Sequence variants of a minibinder against the RCK C-terminal domain of CGSHiEE_03135

The target is the RCK C-terminal domain of the putative transport protein CGSHiEE_03135 from Haemophilus influenzae.

Target sequence: RFNAESSQDKESLHNISLKVTNQNLDGLTLIQIPGFSDEEVVCSRLKRDDMEIVPKASTEIRTNDILQLVGDDNSLAKMRLIIGY

Starting binder sequence: SLEEQVEIVKITFEILRIKLKKKGGEGKELAKELKEIEKAVVKSVDDYDKLEKEVKIATDKLDIIKAKYPDLEETIDDLKKQLKMLLEKKKEQQ

Structure prediction before any mutation:
Amino acid sequence: RFNAESSQDKESLHNISLKVTNQNLDGLTLIQIPGFSDEEVVCSRLKRDDMEIVPKASTEIRTNDILQLVGDDNSLAKMRLIIGY
Amino acid sequence: SLEEQVEIVKITFEILRIKLKKKGGEGKELAKELKEIEKAVVKSVDDYDKLEKEVKIATDKLDIIKAKYPDLEETIDDLKKQLKMLLEKKKEQQ
């Protein structure tokens, strides 16, 4: 009655830090970042000018912010293209 | 990679549409036009000659939008750059 077959997709959550180098994102909020809500990624910390800010969906993003993101490999790879290319 | 460049182009189109929708009115209609142009570019990636034509159409439209909304110049110029890079990567693949 227990699942003998494992579903592994959701078990591989990773934590990465990305610097916002895509200047086109400057002034958008976290929730406005293309694909952010769809990719099931969480921003757990934001570092700006050596200060940490507790991020919210409405937090405005600036170039050079460092975002700490949690998500699976596929989601984080997409976020890397959007945020840090 | 060509696949990554396609994604960057799609992302940059989306960002520009967001900024245009914030302008309201005519900006919303231009965002719809850009969505159709994006689709045509993505559809044409398999054929360099078709892609070149679609990139030209996109670039011409972006120049019109830049004239209307000079404050979007940075995003528009970046999208034009990304479209040019898409053509270059397709040419290298062939």

All structures are computed, and the effect of each swap is inferred from those predictions rather than measured.

The predicted effect of E14Q on binding is neutral. In the starting design, which serves as the reference, E14 on binder helix 1 lies against P34 in a target loop. Glutamine keeps the length of glutamate without its charge, which suggests that the charge matters little, although the mutant cannot be placed reliably on the target. The swap is not kept.

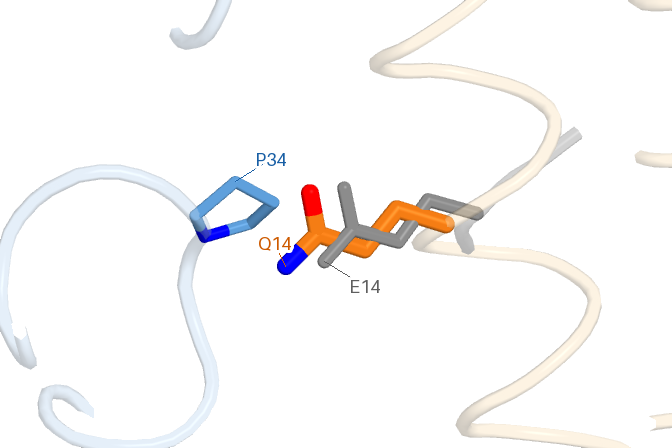
Binder swap E14Q near target P34, with the old side chain in gray, the new one in orange and the target in blue. In every panel, a dashed line is a polar contact in that particular model; the text follows the consensus of the predictions, so the two can differ.

With I8T, T75L and D78Y, the binder is expected to bind less strongly. In the reference, I8 on helix 1 rests on target Y85, while on helix 4, T75 hydrogen-bonds to target N24 and D78 to both N24 and Y85. Leucine cannot replace the threonine hydroxyl, tyrosine is much bulkier than aspartate, and threonine offers less nonpolar surface than isoleucine. Any of these could contribute, but the mutant's binding geometry is uncertain. The reference stands.

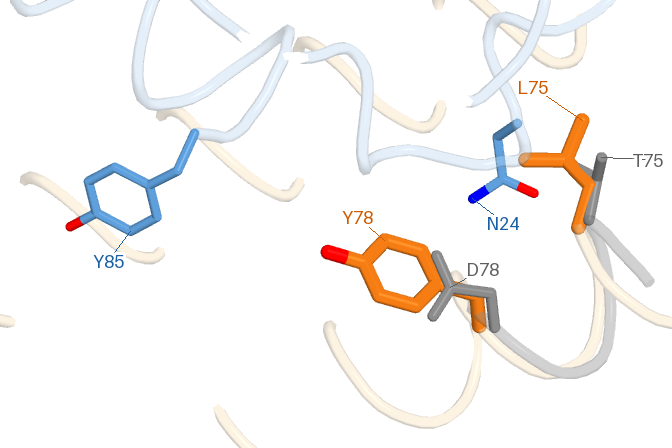
Binder swaps T75L and D78Y with target N24 and Y85.

Predicted binding strength for the S1N, E14K, I64V mutant is lower than for the reference. Neither S1 at the binder's N terminus nor I64 on helix 3 has a consistent target partner, so the charge reversal beside target P34 is a plausible cause. It is not isolated, however, and the mutant has no dependable placement. None of the swaps is retained.

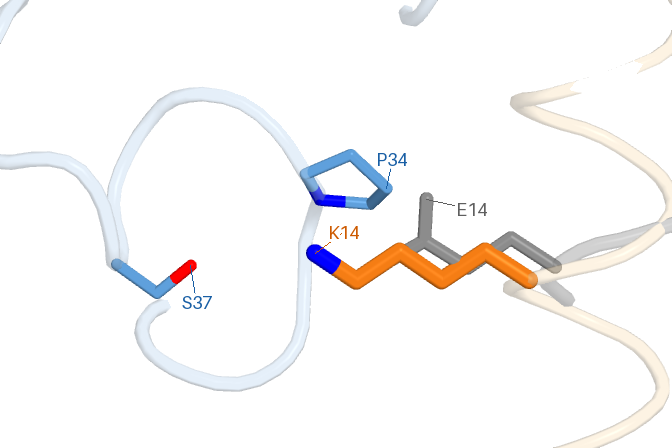
Binder swap E14K with target P34 and S37.

Carrying I11L, E14M and D78N, the binder is impaired in modeled binding. Reference I11, on helix 1, meets the nonpolar pair L81 and I82 on a target helix. The swaps reshape that side chain, put methionine where glutamate meets target P34, and neutralize the aspartate that bonds to target N24 and Y85. The new complex is too uncertain to show which change matters, and the starting design remains the reference.

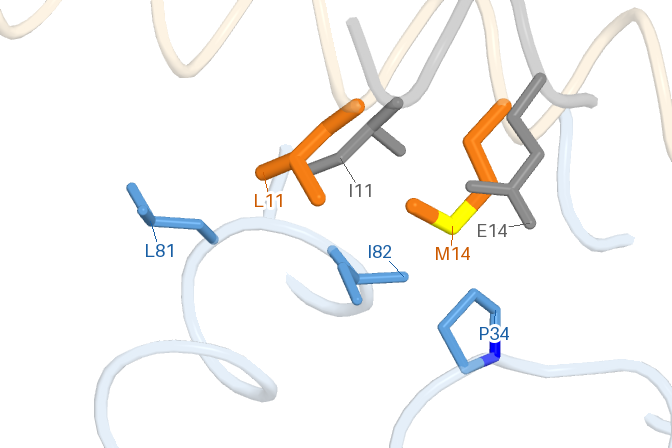
Binder swaps I11L and E14M with target P34, L81 and I82.

Modeling suggests that, upon E14Q, I18T and E74F, the binder gains affinity. Q14 stays against target P34. Farther along helix 1, I18 only grazes target L28 and Q32, whereas T18 settles against Q32. On helix 4, E74 hardly reaches target N24, whereas F74 lies across Q23 and N24, plausibly because a flat ring can cover their side chains. Since E14Q alone is neutral, the gain probably involves position 18, position 74 or both. This mutant becomes the reference.

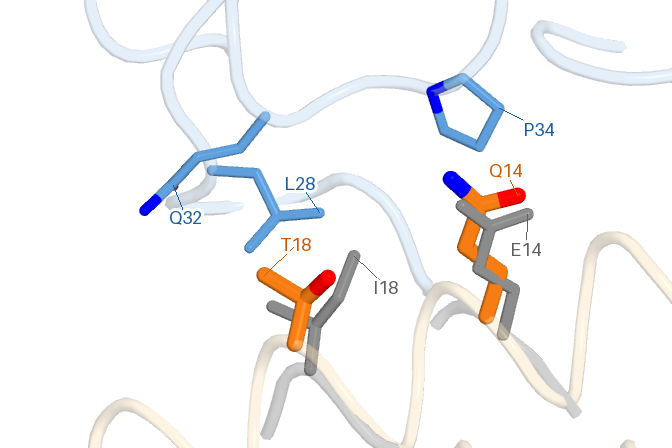
Binder swaps I18T and E14Q with target L28, Q32 and P34.

The computed effect of F74Y on binding is neutral. Tyrosine preserves the ring's contact with target Q23 and N24 and adds a hydrogen bond to Q23. Elsewhere, binder E7 forms a salt bridge with target K78, and binder I8 and I11 reach target L81 and P34, respectively. These additions bring no evident benefit, perhaps in part because exposed polar groups are already well served by water. F74 is kept.

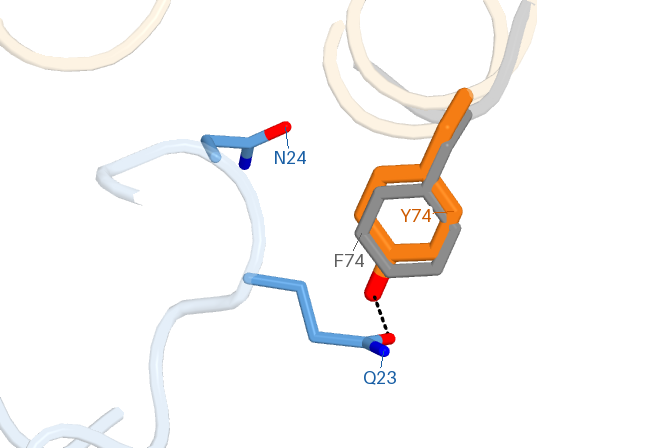
Binder swap F74Y with target Q23 and N24.

If the binder receives F74T, it is predicted to bind less strongly. The short threonine loses target Q23 and only brushes N24, and a new contact between binder I8 and target L81 does not compensate. This single swap suggests that the large nonpolar side chain contributes to the interface. The reference is unchanged.

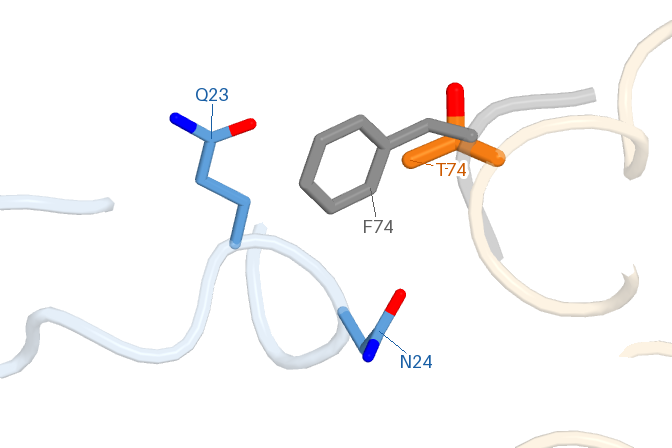
Binder swap F74T with target Q23 and N24.

Modeled binding strength for the T12L mutant is slightly higher than for the reference. T12, on helix 1, makes only marginal contact with target N24, while the longer leucine rests against it. Leucine may help enclose this asparagine, which also hydrogen-bonds to binder helix 4. T12L is carried forward in the new reference.

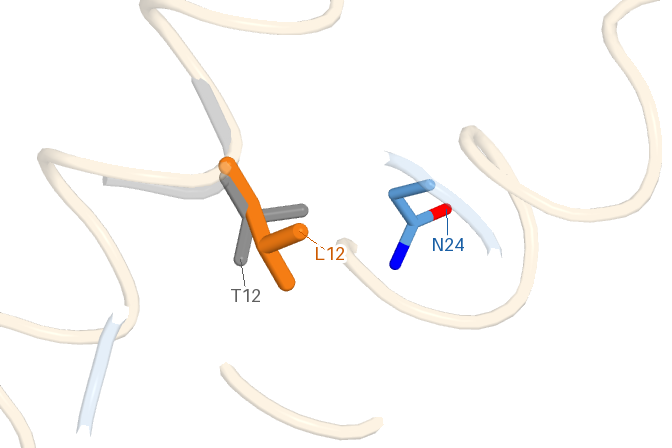
Binder swap T12L with target N24.

Carrying I11A, the binder is greatly improved in predicted binding. The isoleucine contacts target L81 and I82; the alanine keeps I82, gives up L81 and meets P34, while binder E4 now leans on target L81. A likely reading is that isoleucine is too bulky here, and that a methyl group lets helix 1 seat more closely between the target's loop and helix. Alanine also favors helical structure. This mutant becomes the reference.

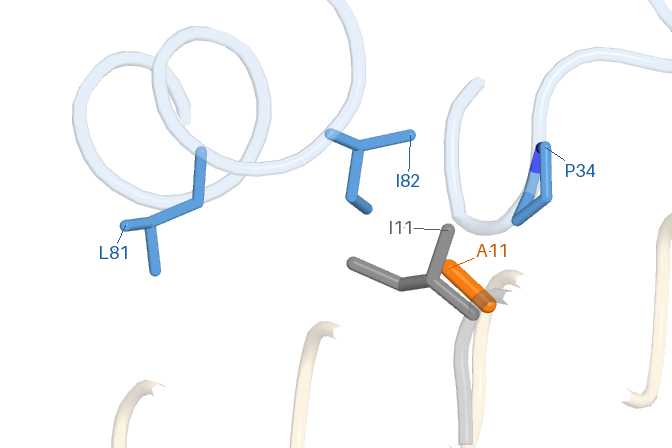
Binder swap I11A with target P34, L81 and I82.

Modeling suggests that, with T18V, K22A and F74L, the binder loses affinity. V18 still meets target Q32 but lacks the hydroxyl, A22 on helix 1 gives up the lysine's glancing contact with target G27 and Q32, and L74 lies against target Q23 but no longer N24. Binder T75 gains a backbone hydrogen bond to N24, and binder D78 and Q82 close against target Y85, without offsetting the loss. This mutant alone does not identify the responsible swap, and it is set aside.

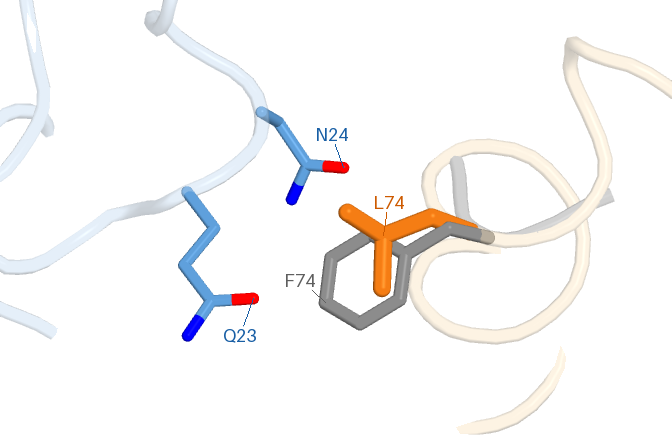
Binder swap F74L with target Q23 and N24.

The effect of Q82Y on predicted binding is neutral. Q82, on binder helix 4, scarcely reaches target Y85, and tyrosine makes fuller contact with it. Covering more of this terminal target residue apparently adds little, so Q82 is retained.

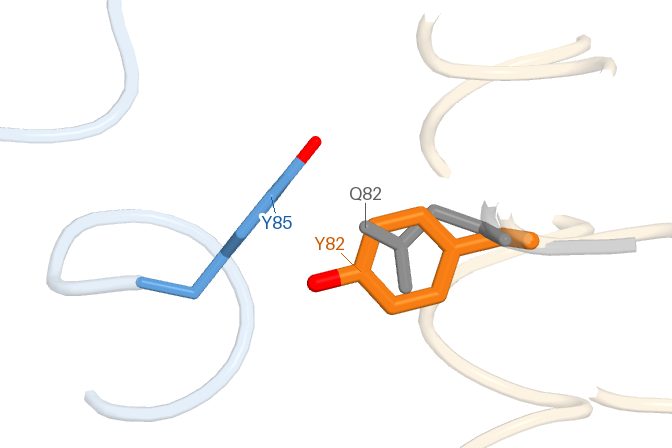
Binder swap Q82Y with target Y85.

With T18H, the binder is expected to bind less strongly. Histidine keeps the contact with target Q32 and extends to L28, but binder I15 loses its own contact with L28; binder E7 meanwhile reaches target L81. The rigid, polar ring may displace a better nonpolar pairing between I15 and L28. T18 stays in the reference.

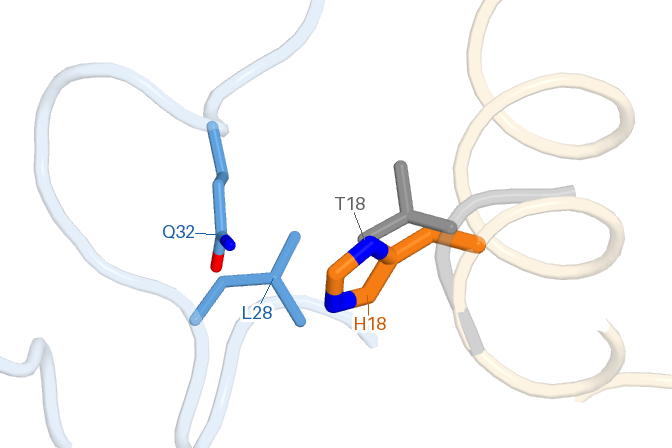
Binder swap T18H with target L28 and Q32.

Computed binding strength for the F74Q mutant is lower than for the reference. Glutamine hydrogen-bonds to target Q23 but does not cover Q23 and N24 as the ring does, and binder D78 loses its hydrogen bond to target Y85. A salt bridge from binder E7 to target K78 and a contact from binder Q82 to Y85 do not make up the difference. As with threonine, a polar side chain seems a poor substitute for nonpolar bulk, and the swap is dropped.

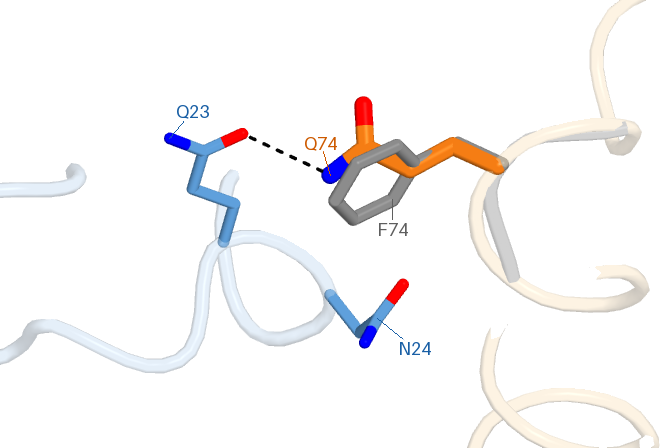
Binder swap F74Q with target Q23 and N24.

Carrying F74L alone, the binder is essentially unchanged in modeled binding. Leucine only skims target Q23 and N24, while binder E7 pairs with target K78 and touches L81. The contacts do not fully explain why leucine is tolerated when threonine and glutamine are not, though its greater hydrophobicity may matter. The earlier loss with T18V, K22A and F74L therefore probably requires one or both of the other swaps. The reference keeps F74.

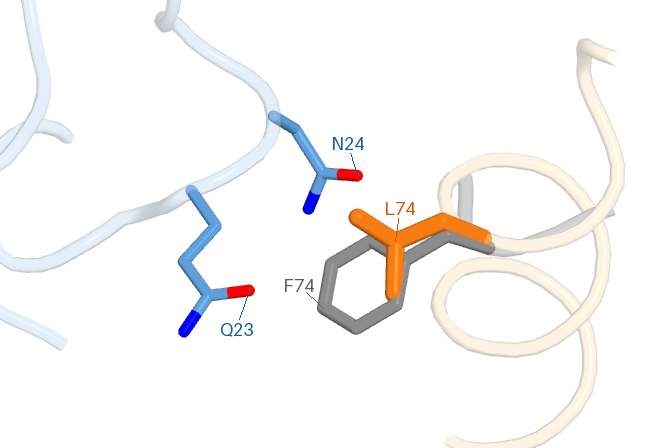
Binder swap F74L with target Q23 and N24.

Modeling suggests that, upon F74W, the binder retains its affinity. The indole lies against target Q23 but no longer N24, and binder E7 gains contact with target L81. Position 74 thus appears to accept large, mostly nonpolar side chains of several shapes. The reference stays as it is.

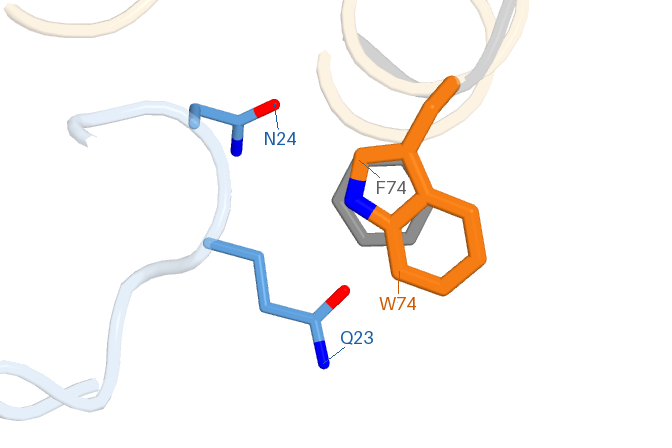
Binder swap F74W with target Q23 and N24.

The combined effect of E4I, A11V and Q14V on predicted binding is strongly detrimental. On helix 1, I4 loses the glutamate's contact with target L81, V11 keeps target I82 but loses P34, and V14 remains against P34. Binder E7 picks up L81, but binder I15 parts from target L28 and P34. Renewed branching at position 11 may lift the helix, in keeping with the I11A result, although the swaps are not separated. None is kept.

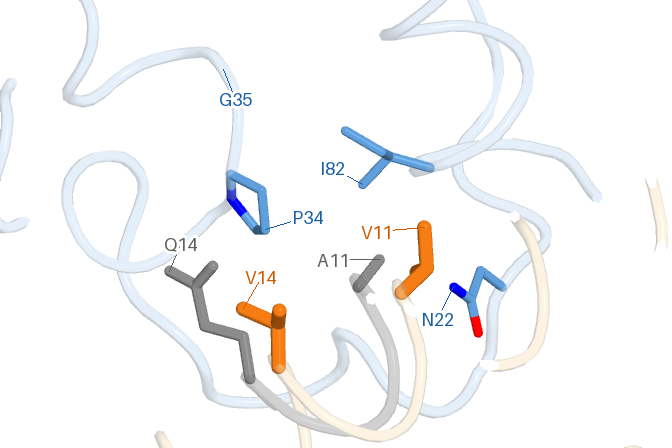
Binder swaps A11V and Q14V with target N22, P34, G35 and I82.

If the binder receives E4Y, L12W and I15L, it is predicted to bind far less strongly. In the reference, E4 touches target L81, L12 spans target N24 and Y85, and I15 sits among target N24, L25, L28 and P34. The mutant has no well-defined position on the target. Larger rings at positions 4 and 12, or altered branching at 15, could disturb the close fit of helix 1. The reference is retained.

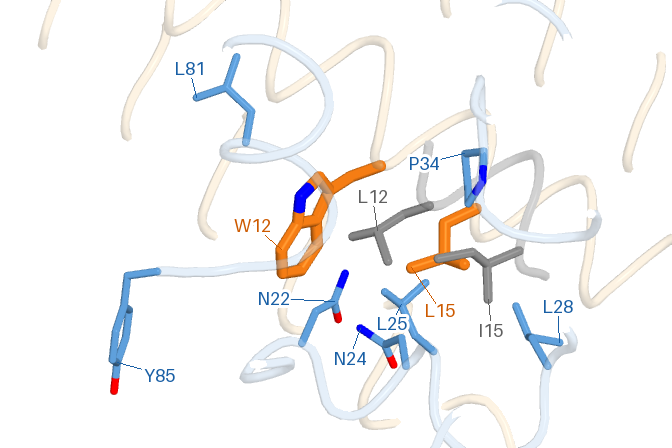
Binder swaps I15L and L12W with target N22, N24, L25, L28, P34, L81 and Y85.

Predicted binding strength for the I15M mutant is far lower than for the reference. Methionine reaches the same target residues as isoleucine, N24, L25, L28 and P34, and binder E7 gains a salt bridge to target K78, so the contacts do not explain the loss. The compact isoleucine may fill this largely nonpolar site better than a long, flexible chain. I15 is kept.

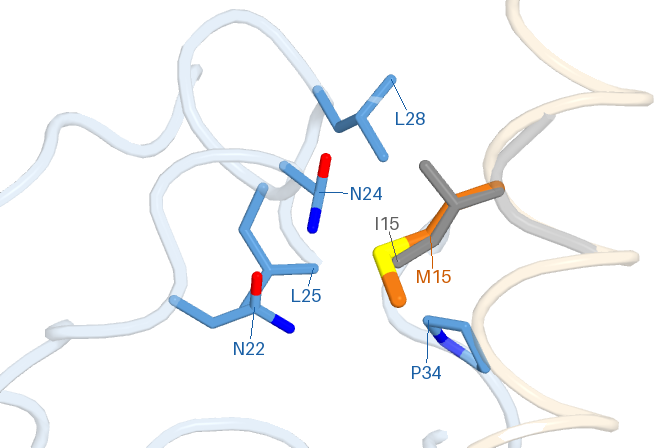
Binder swap I15M with target N22, N24, L25, L28 and P34.

The best design overall carries I11A, T12L, E14Q, I18T and E74F. It is predicted to bind far better than the starting design, and its interface is modeled with confidence.

Final binder sequence: SLEEQVEIVKALFQILRTKLKKKGGEGKELAKELKEIEKAVVKSVDDYDKLEKEVKIATDKLDIIKAKYPDLEFTIDDLKKQLKMLLEKKKEQQ

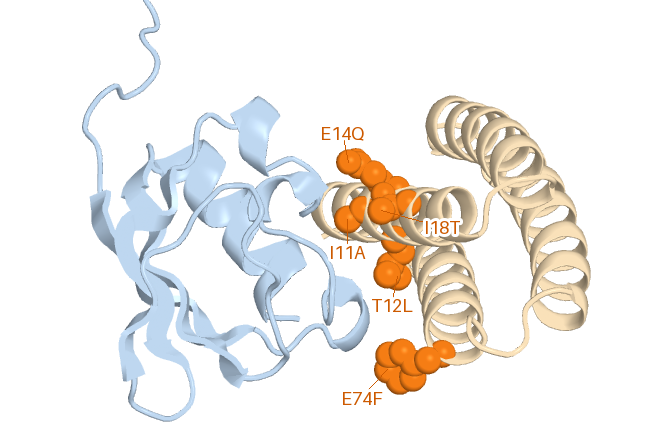
The final complex, with the target in pale blue, the binder in pale orange and side chains that differ from the start as orange spheres.

The predictions favor a binder whose helix 1 fits closely against the target's nonpolar L25, L28, P34, L81 and I82. The clearest preferences are a small alanine at binder position 11, facing target P34 and I82, and isoleucine at 15. Leucine at 12, against target N24 and Y85, helps slightly. Around these, binder E4 meets target L81, I8 meets Y85, Q14 meets P34 and the small, polar T18 meets Q32, while binder K19, which is never varied, lies along target L28 and hydrogen-bonds to the N24 backbone.

On helix 4, the favored design has polar T75 and D78 bonding to target N24, with D78 also bonding to Y85, although these two are changed only alongside other swaps. Binder position 74, beside target Q23 and N24, does about equally well with phenylalanine, tyrosine, tryptophan or leucine. The predictions disfavor threonine or glutamine at 74, methionine at 15, histidine at 18 and branched bulk at 11, and they give no reason to pursue an extra hydrogen bond or salt bridge at the expense of close nonpolar fit.